# Reshaping a nanobody against a DNA repair protein

A tyrosine stood out from a helix of the target, a DNA repair protein from Sordariomycetes, offering a binder both an aromatic face and a hydroxyl group.

Target sequence: MTSTTPLEDAIRAKVMAAFNPQTLEIYNDSHLHSHHKAMQGSTSRETHFRLVITSDVFQSKMQPTRHRMVYALLRDEMAREGGIHALQLKTLTPEEEERQMLKKQKAAEAAEAEAQKTEETLPPQSTT

Starting nanobody sequence: EVQLVESGGGLVQAGGSLRLSCVASGITIEDNFMAWYRQPPGNERDWVATIFKGWINYADSVKGRFTVSRDNAKNTLYLQMNSLEPEDTATYYCWDEETDIWGQGTLVTVSS

Predicted starting complex, target first:
Amino acid sequence: MTSTTPLEDAIRAKVMAAFNPQTLEIYNDSHLHSHHKAMQGSTSRETHFRLVITSDVFQSKMQPTRHRMVYALLRDEMAREGGIHALQLKTLTPEEEERQMLKKQKAAEAAEAEAQKTEETLPPQSTT
Amino acid sequence: EVQLVESGGGLVQAGGSLRLSCVASGITIEDNFMAWYRQPPGNERDWVATIFKGWINYADSVKGRFTVSRDNAKNTLYLQMNSLEPEDTATYYCWDEETDIWGQGTLVTVSS
């Protein structure tokens, strides 16, 4: 099986095995638009990644420690010629992810309820 | 002996800019794993950014507005803060992983 994204595949395999994440999103931001693709001048098409990782392994750990854990896991991919040049991380516990989602949901519900309340409280009055 | 000293804080209007410095003494910070944190009044210390060698990560709330850099000749870590908002009001700290040393902090106040 031949992959056109071997570095992304390696990252996914390692992160899944080591962190057993509830959520894993991998974004390859190395996209070269058509003007770069017309010439094969680059030795790598996978140099800039963003990772969103939600895992219990991050419980009770500060963000820099979580980042260190990912860097240690991916050391070879980061050191390899033509490997990861830029790596952006968002590292969450399941509780933090759930809390963020609940905050967004409550904010959306409050905005909807306020809109309904405004409509209900301004009916035409028959004073004339 | 080992110290981190932050400076550059102050009062600034919303939309303004500040550059914070963290000068290290007693260690060489080149390639060290370091971070910026901030503590809003009455709240817990929040992570702002991490730097390891040339690899930098930012909290979502500051991404695109704040930039971390390091000057090895001056043994100094910087935090350039642009488009400041009142929510950025906090005491800002730098931290070095190798020594587990924190600076004393520098206060940034952003008025509306």

Residues are numbered sequentially along each chain, not by an antibody scheme. All structures and effects on binding were computed from predicted interfaces rather than measured.

That tyrosine, target Y71, met binder F33, F52, W55 and N57. Binder Y37, W47, W95 and W102 covered the target's M62–P64 stretch, while binder D60 and E97 formed salt bridges with target K90 and R68, respectively. Each variant was made from, and compared with, the best design so far, called the reference.

## A35Q

Binder A35, in CDR1, only grazed target P64. Changing it to glutamine was a predicted loss for binding. The variant could not be placed reliably on the target, perhaps because the longer side chain needed more room than the site offered.

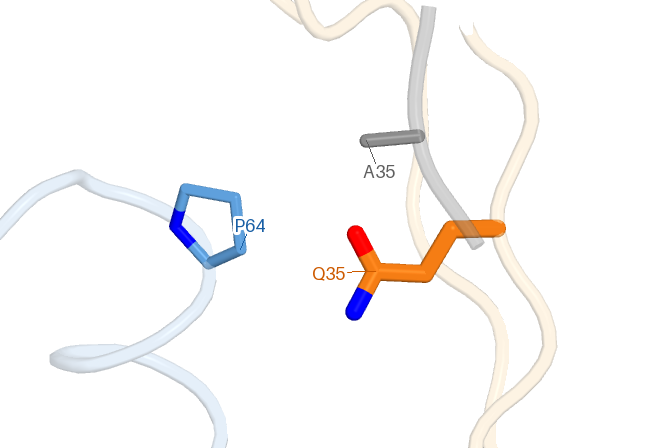
A35Q beside target P64, with the old side chain gray, the new one orange and target residues blue. The close-ups each come from a single predicted structure, whose polar contacts are dashed; only those that persist from model to model count as bonds in the text.

## T50E

Binder T50, in CDR2, hydrogen-bonded to target H67. Checked in silico, glutamate here looked like a downgrade. Its contacts were uncertain, but a longer, charged side chain may have been unable to reproduce that bond.

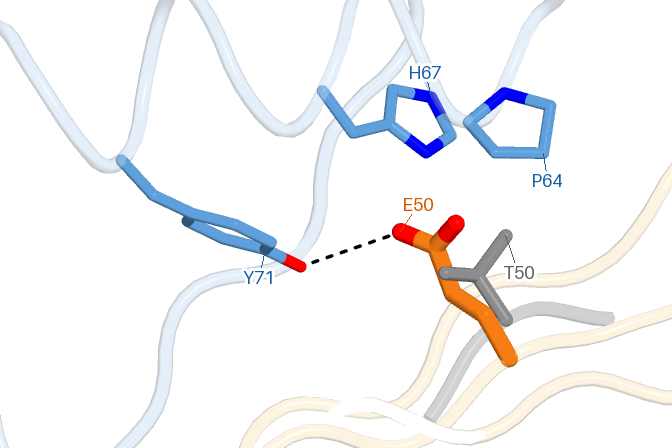
T50E with target P64, H67 and Y71.

## A35E

Glutamate replaced binder A35 at its light contact with target P64. Relative to the reference, this sharply reduced predicted binding. No dependable arrangement emerged. Glutamate resembles glutamine in size, so the heavier loss suggested an added cost for burying charge beside proline.

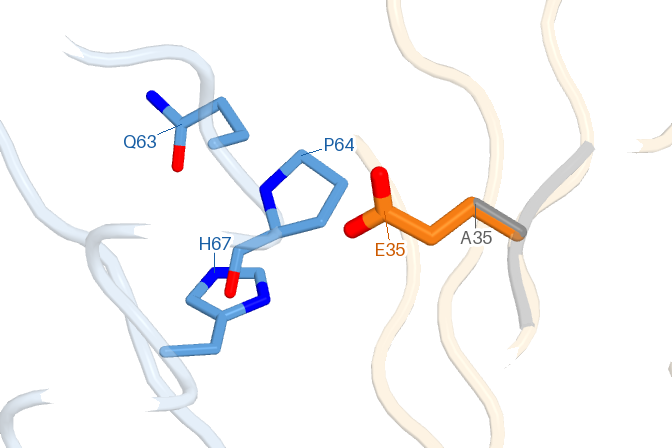
A35E laid onto the earlier design's pose, with target Q63, P64 and H67.

## F52Y, N57D and E97D

Binder F52 lay against target Y71, and binder E97 paired with target R68. Binder N57 touched target Q88 and L89 and hydrogen-bonded to Y71 and the L89 backbone. Together, F52Y, N57D and E97D were a loss for modelled binding. The complex was poorly defined, and no change could be blamed alone, although aspartate lacks both asparagine's hydrogen-bond donor and glutamate's reach.

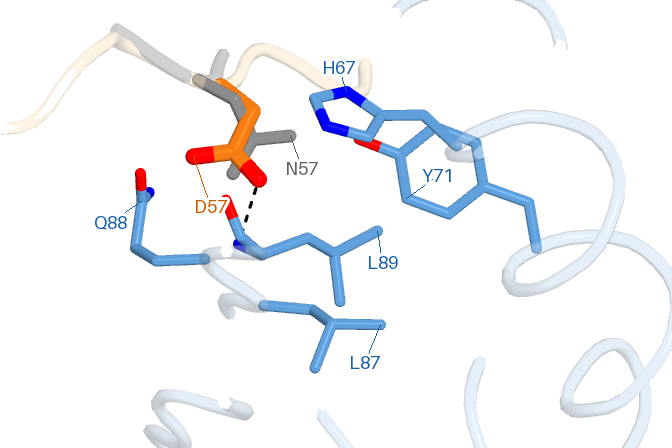
N57D with target H67, Y71 and L87–L89.

## T50K

Lysine replaced binder T50, the hydrogen-bond partner of target H67. In silico, it looked like a severe downgrade. Its position remained unsettled; plausibly, the charged amine lost its water without finding an acidic partner.

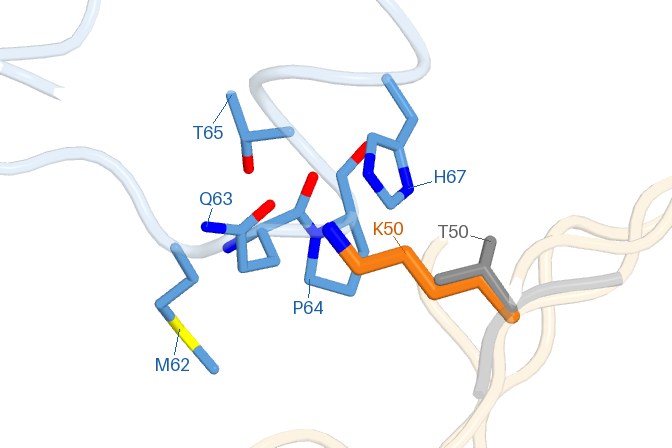
T50K overlaid on the earlier design's pose, with target M62–T65 and H67.

## T50R

Arginine was next to replace binder T50 opposite target H67. Its computed effect was to weaken binding greatly. No trustworthy contacts emerged, but glutamate, lysine and arginine together suggested that long side chains of either charge suited this position poorly.

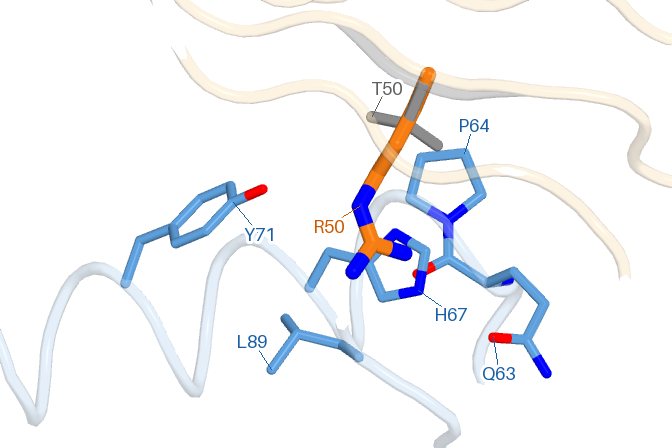
T50R laid onto the earlier design's pose, near target P64, H67 and Y71.

## T50W

Tryptophan put a fused ring system where binder T50 had offered target H67 a hydroxyl. The prediction was a heavy loss for binding. The binder's placement was unclear. Since tryptophan is neutral, its shape or the missing hydroxyl was a likelier cause than charge.

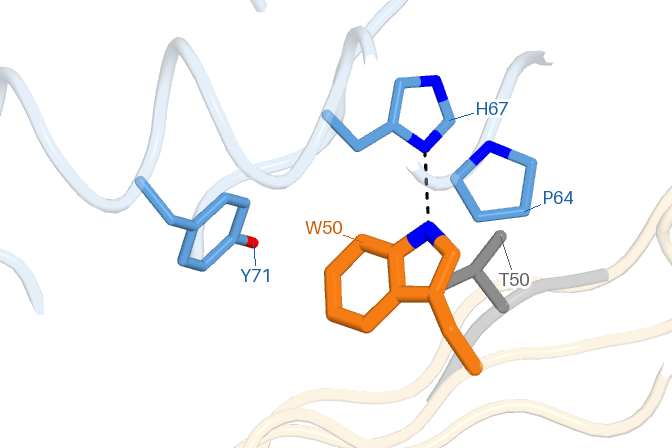
T50W with target P64, H67 and Y71.

## W55Q

Binder W55, in CDR2, rested against target Y71, M78 and L87. On computation, glutamine here looked like a wash, and it was not retained. Q55 still touched target Y71 and M78 and hydrogen-bonded to the backbone of H85 and L87. These polar bonds may have offset the lost aromatic surface.

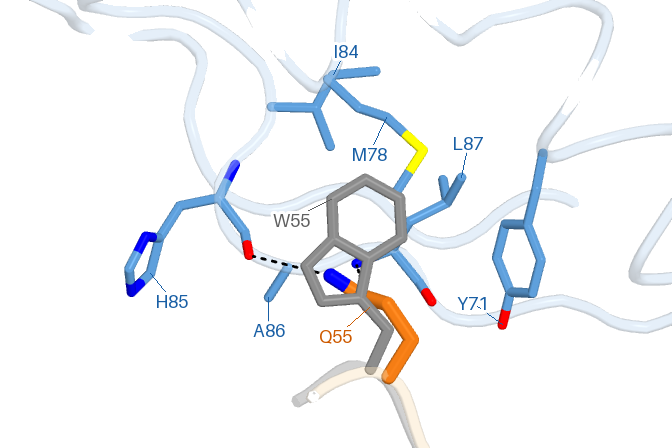
W55Q with target Y71, M78 and I84–L87.

## F33E, F52E and N57F

Binder F33, in CDR1, contacted target P64, H67, R68 and Y71. Binder F52 and N57 also met target Y71, with N57 reaching the Q88–L89 strand. Combining F33E, F52E and N57F greatly reduced expected binding. No convincing complex was found. Acids in place of rings and the loss of asparagine's bonds could each have contributed.

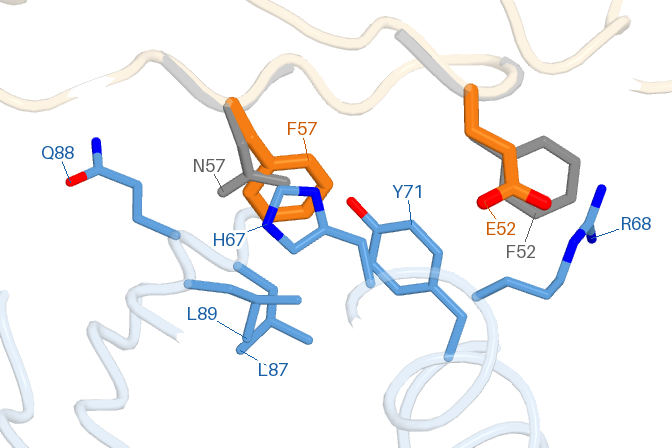
N57F and F52E overlaid on the earlier design's pose, with target H67, R68, Y71 and L87–L89.

## N57R

Binder N57, which linked target Y71 to the L89 backbone, was changed alone to arginine. This amounted to a large predicted loss. Although the new contacts could not be established, arginine was probably too long to substitute for the compact amide.

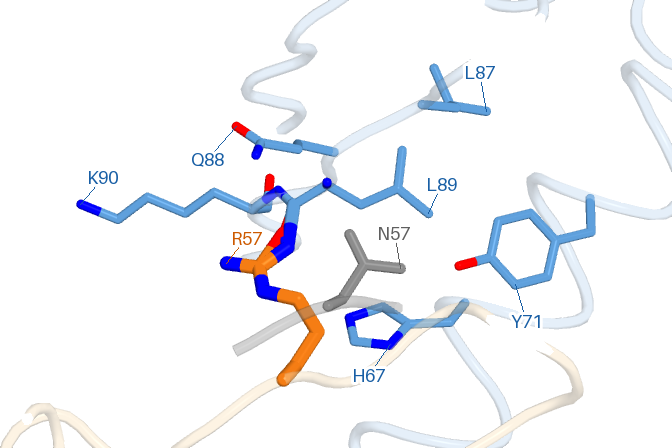
N57R with target H67, Y71 and L87–K90.

## N57K

Lysine replaced binder N57 between target Y71 and L89. Evaluated in silico, it looked like a major downgrade. The geometry was again uncertain. Asparagine both donates and accepts hydrogen bonds at short reach, which a long donor such as lysine presumably could not imitate.

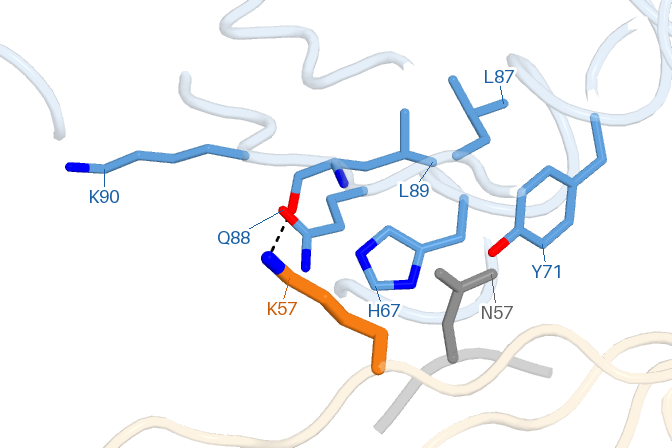
N57K with target H67, Y71 and L87–K90.

## F33Y, F52E and N57D

The changes F33Y, F52E and N57D all altered binder residues surrounding target Y71. Relative to the reference, modelled binding fell steeply. The binder had no well-defined position. Neighboring acids may have been costly beside the tyrosine ring, but the individual effects could not be separated.

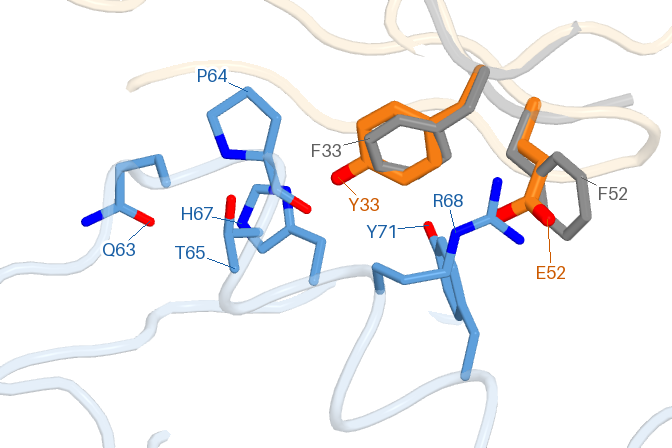
F33Y and F52E laid onto the earlier design's pose, near target P64, H67, R68 and Y71.

## F33H, N57F and E97L

Histidine replaced binder F33 against the target helix, phenylalanine replaced N57 at the target strand, and leucine replaced E97 opposite target R68. The set was a large computed loss. No reliable structure resulted. Removing both the amide and the salt-bridging acid was a plausible, unproven cause.

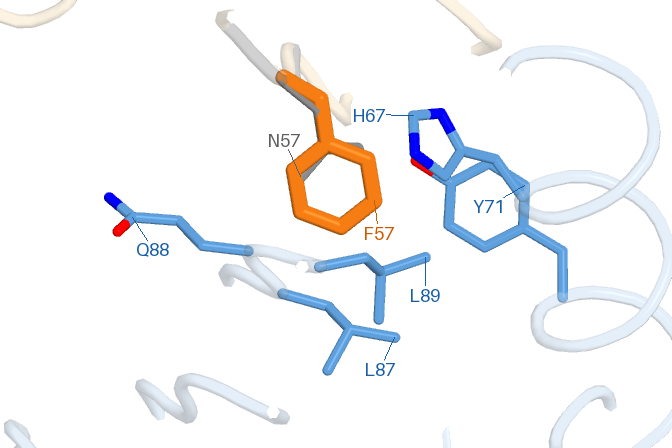
N57F overlaid on the earlier design's pose, with target H67, Y71 and L87–L89.

## T50Y

Tyrosine replaced binder T50 at its hydrogen bond to target H67. In silico, binding looked about the same, so threonine stayed. Y50 lay against target P64, H67 and Y71 and hydrogen-bonded to H67 and Y71. Bulk alone therefore did not explain the earlier losses here; a neutral side chain with a hydroxyl seemed to matter.

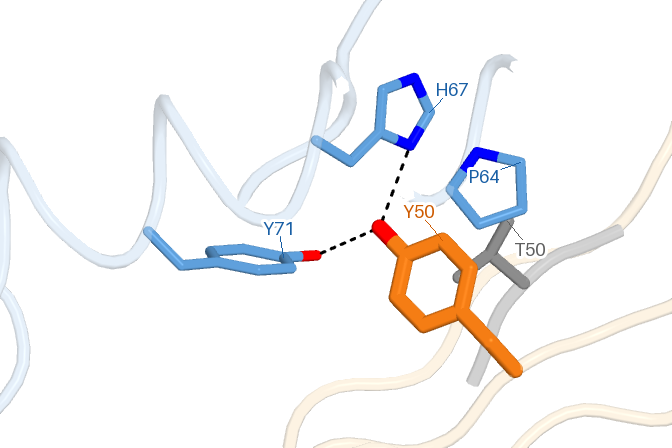
T50Y with target P64, H67 and Y71.

## A35K

Lysine replaced binder A35, which had just brushed target P64. The effect was to cut predicted binding sharply. Its contacts could not be assigned, but the result fitted a cramped site that tolerated charge especially poorly.

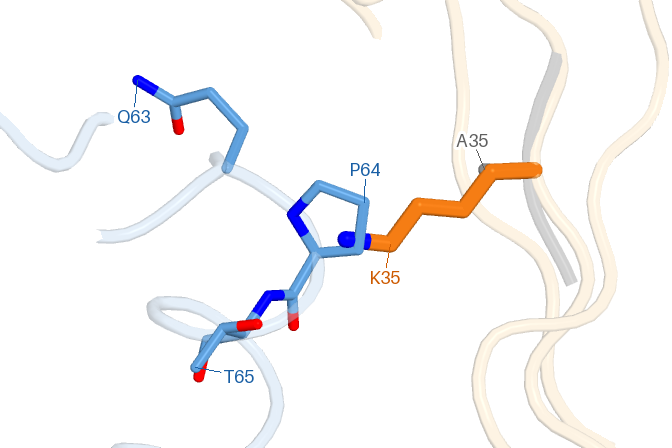
A35K laid onto the earlier design's pose, with target Q63, P64 and T65.

## F52A

Alanine removed the ring that binder F52 had set against target Y71. This was a large predicted gain, and the variant became the reference. A52 made no consistent target contact. However, binder A35 and T50 now pressed against target P64, binder W55 reached target H67, and binder F33 lost target P64. Removing the ring may have let its neighbors settle more favorably.

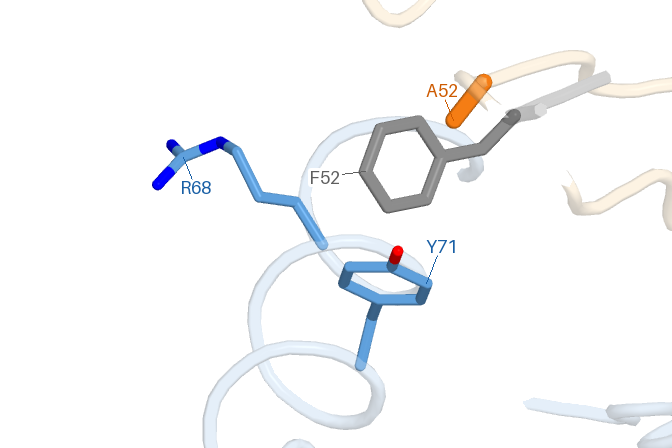
F52A with target R68 and Y71.

## W55F

In the new reference, binder W55 touched target H67, Y71, M78 and L89 and hydrogen-bonded to the L87 backbone. Checked in silico, phenylalanine looked like an upgrade and was carried forward with F52A. F55 kept target H67, Y71 and L89 but gave up M78 and the backbone bond, while binder N57 gained contact with target H67. The smaller ring may have fitted better, though the contacts alone did not explain the gain.

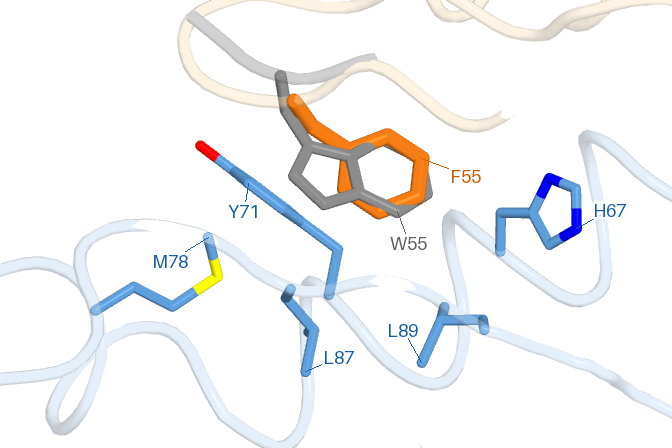
W55F with target H67, Y71, M78, L87 and L89.

## G54R

Binder G54, in CDR2, scarcely reached target M78. Changing it to arginine did essentially nothing to computed binding, and the reference stood. R54 only skimmed target Y71 and M78, and a backbone hydrogen bond between binder K53 and target Y71 disappeared. The arginine apparently found no firm partner.

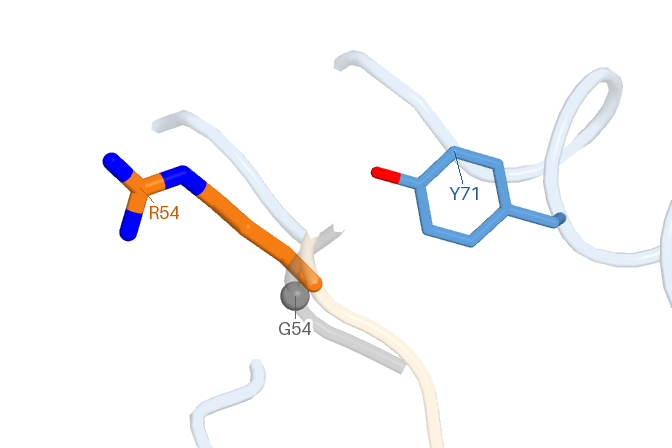
G54R with target Y71.

## F33L, A52W and G54R

Binder F33 contacted target H67, R68 and Y71, binder A52 had no regular partner, and binder G54 grazed target M78. Together, F33L, A52W and G54R were a predicted gain, and all were kept.

L33 met target P64, R68 and Y71, and W52 lay against Y71. R54 now touched target H85 and hydrogen-bonded to the backbone of M78, I84 and H85. Binder F55 shifted from target H67 and L89 to M78 and L87. Binder N57 regained its hydrogen bond to target Y71, while binder K53 lost its own.

Arginine's donors suit backbone carbonyls, yet G54R alone had been neutral, so its new bonds seemed to depend on its neighbors. Likewise, the smaller L33 may have made room for a ring at binder position 52, where removing one had helped beside F33. No single change could take the credit.

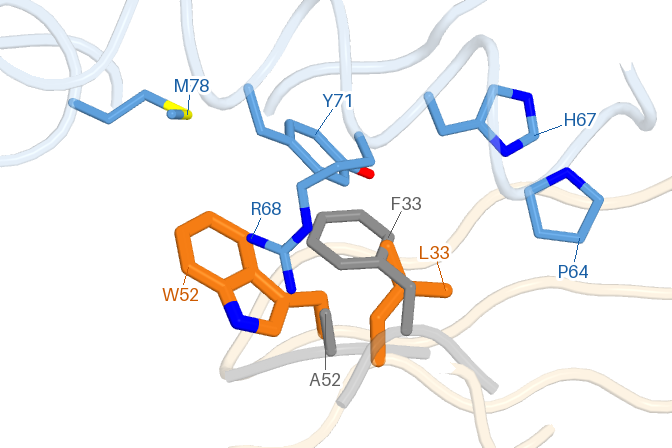
F33L and A52W with target P64, H67, R68, Y71 and M78.

## F33L, F52W, G54R and W55F in the complex

The best design overall carried these four changes from the start and was predicted to bind far better than the starting nanobody.

Final sequence: EVQLVESGGGLVQAGGSLRLSCVASGITIEDNLMAWYRQPPGNERDWVATIWKRFINYADSVKGRFTVSRDNAKNTLYLQMNSLEPEDTATYYCWDEETDIWGQGTLVTVSS

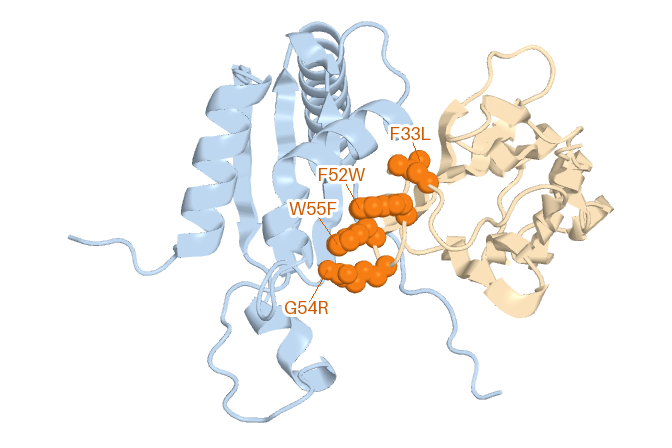
The whole final complex, with the target pale blue, the binder pale orange and side chains that differ from the start as orange spheres.

The predictions favored hydrophobic side chains of compatible sizes around target Y71, supplied by binder L33, W52 and F55, although glutamine had been tolerated at 55. In that setting, they accommodated arginine at binder position 54, bonded to the target backbone. They also favored a small residue at binder position 35 beside target P64, threonine or tyrosine at 50 for target H67, and asparagine at 57 for target Y71 and L89. The binder's aromatic cover over target M62–P64 and its salt bridges to R68 and K90 persisted, but were never tested in isolation.

The predictions disfavored long polar or charged residues at binder position 35, charge or tryptophan at 50, and long basic residues at 57. Combinations that put acids around target Y71 also fared poorly, though each of them removed binder N57 as well.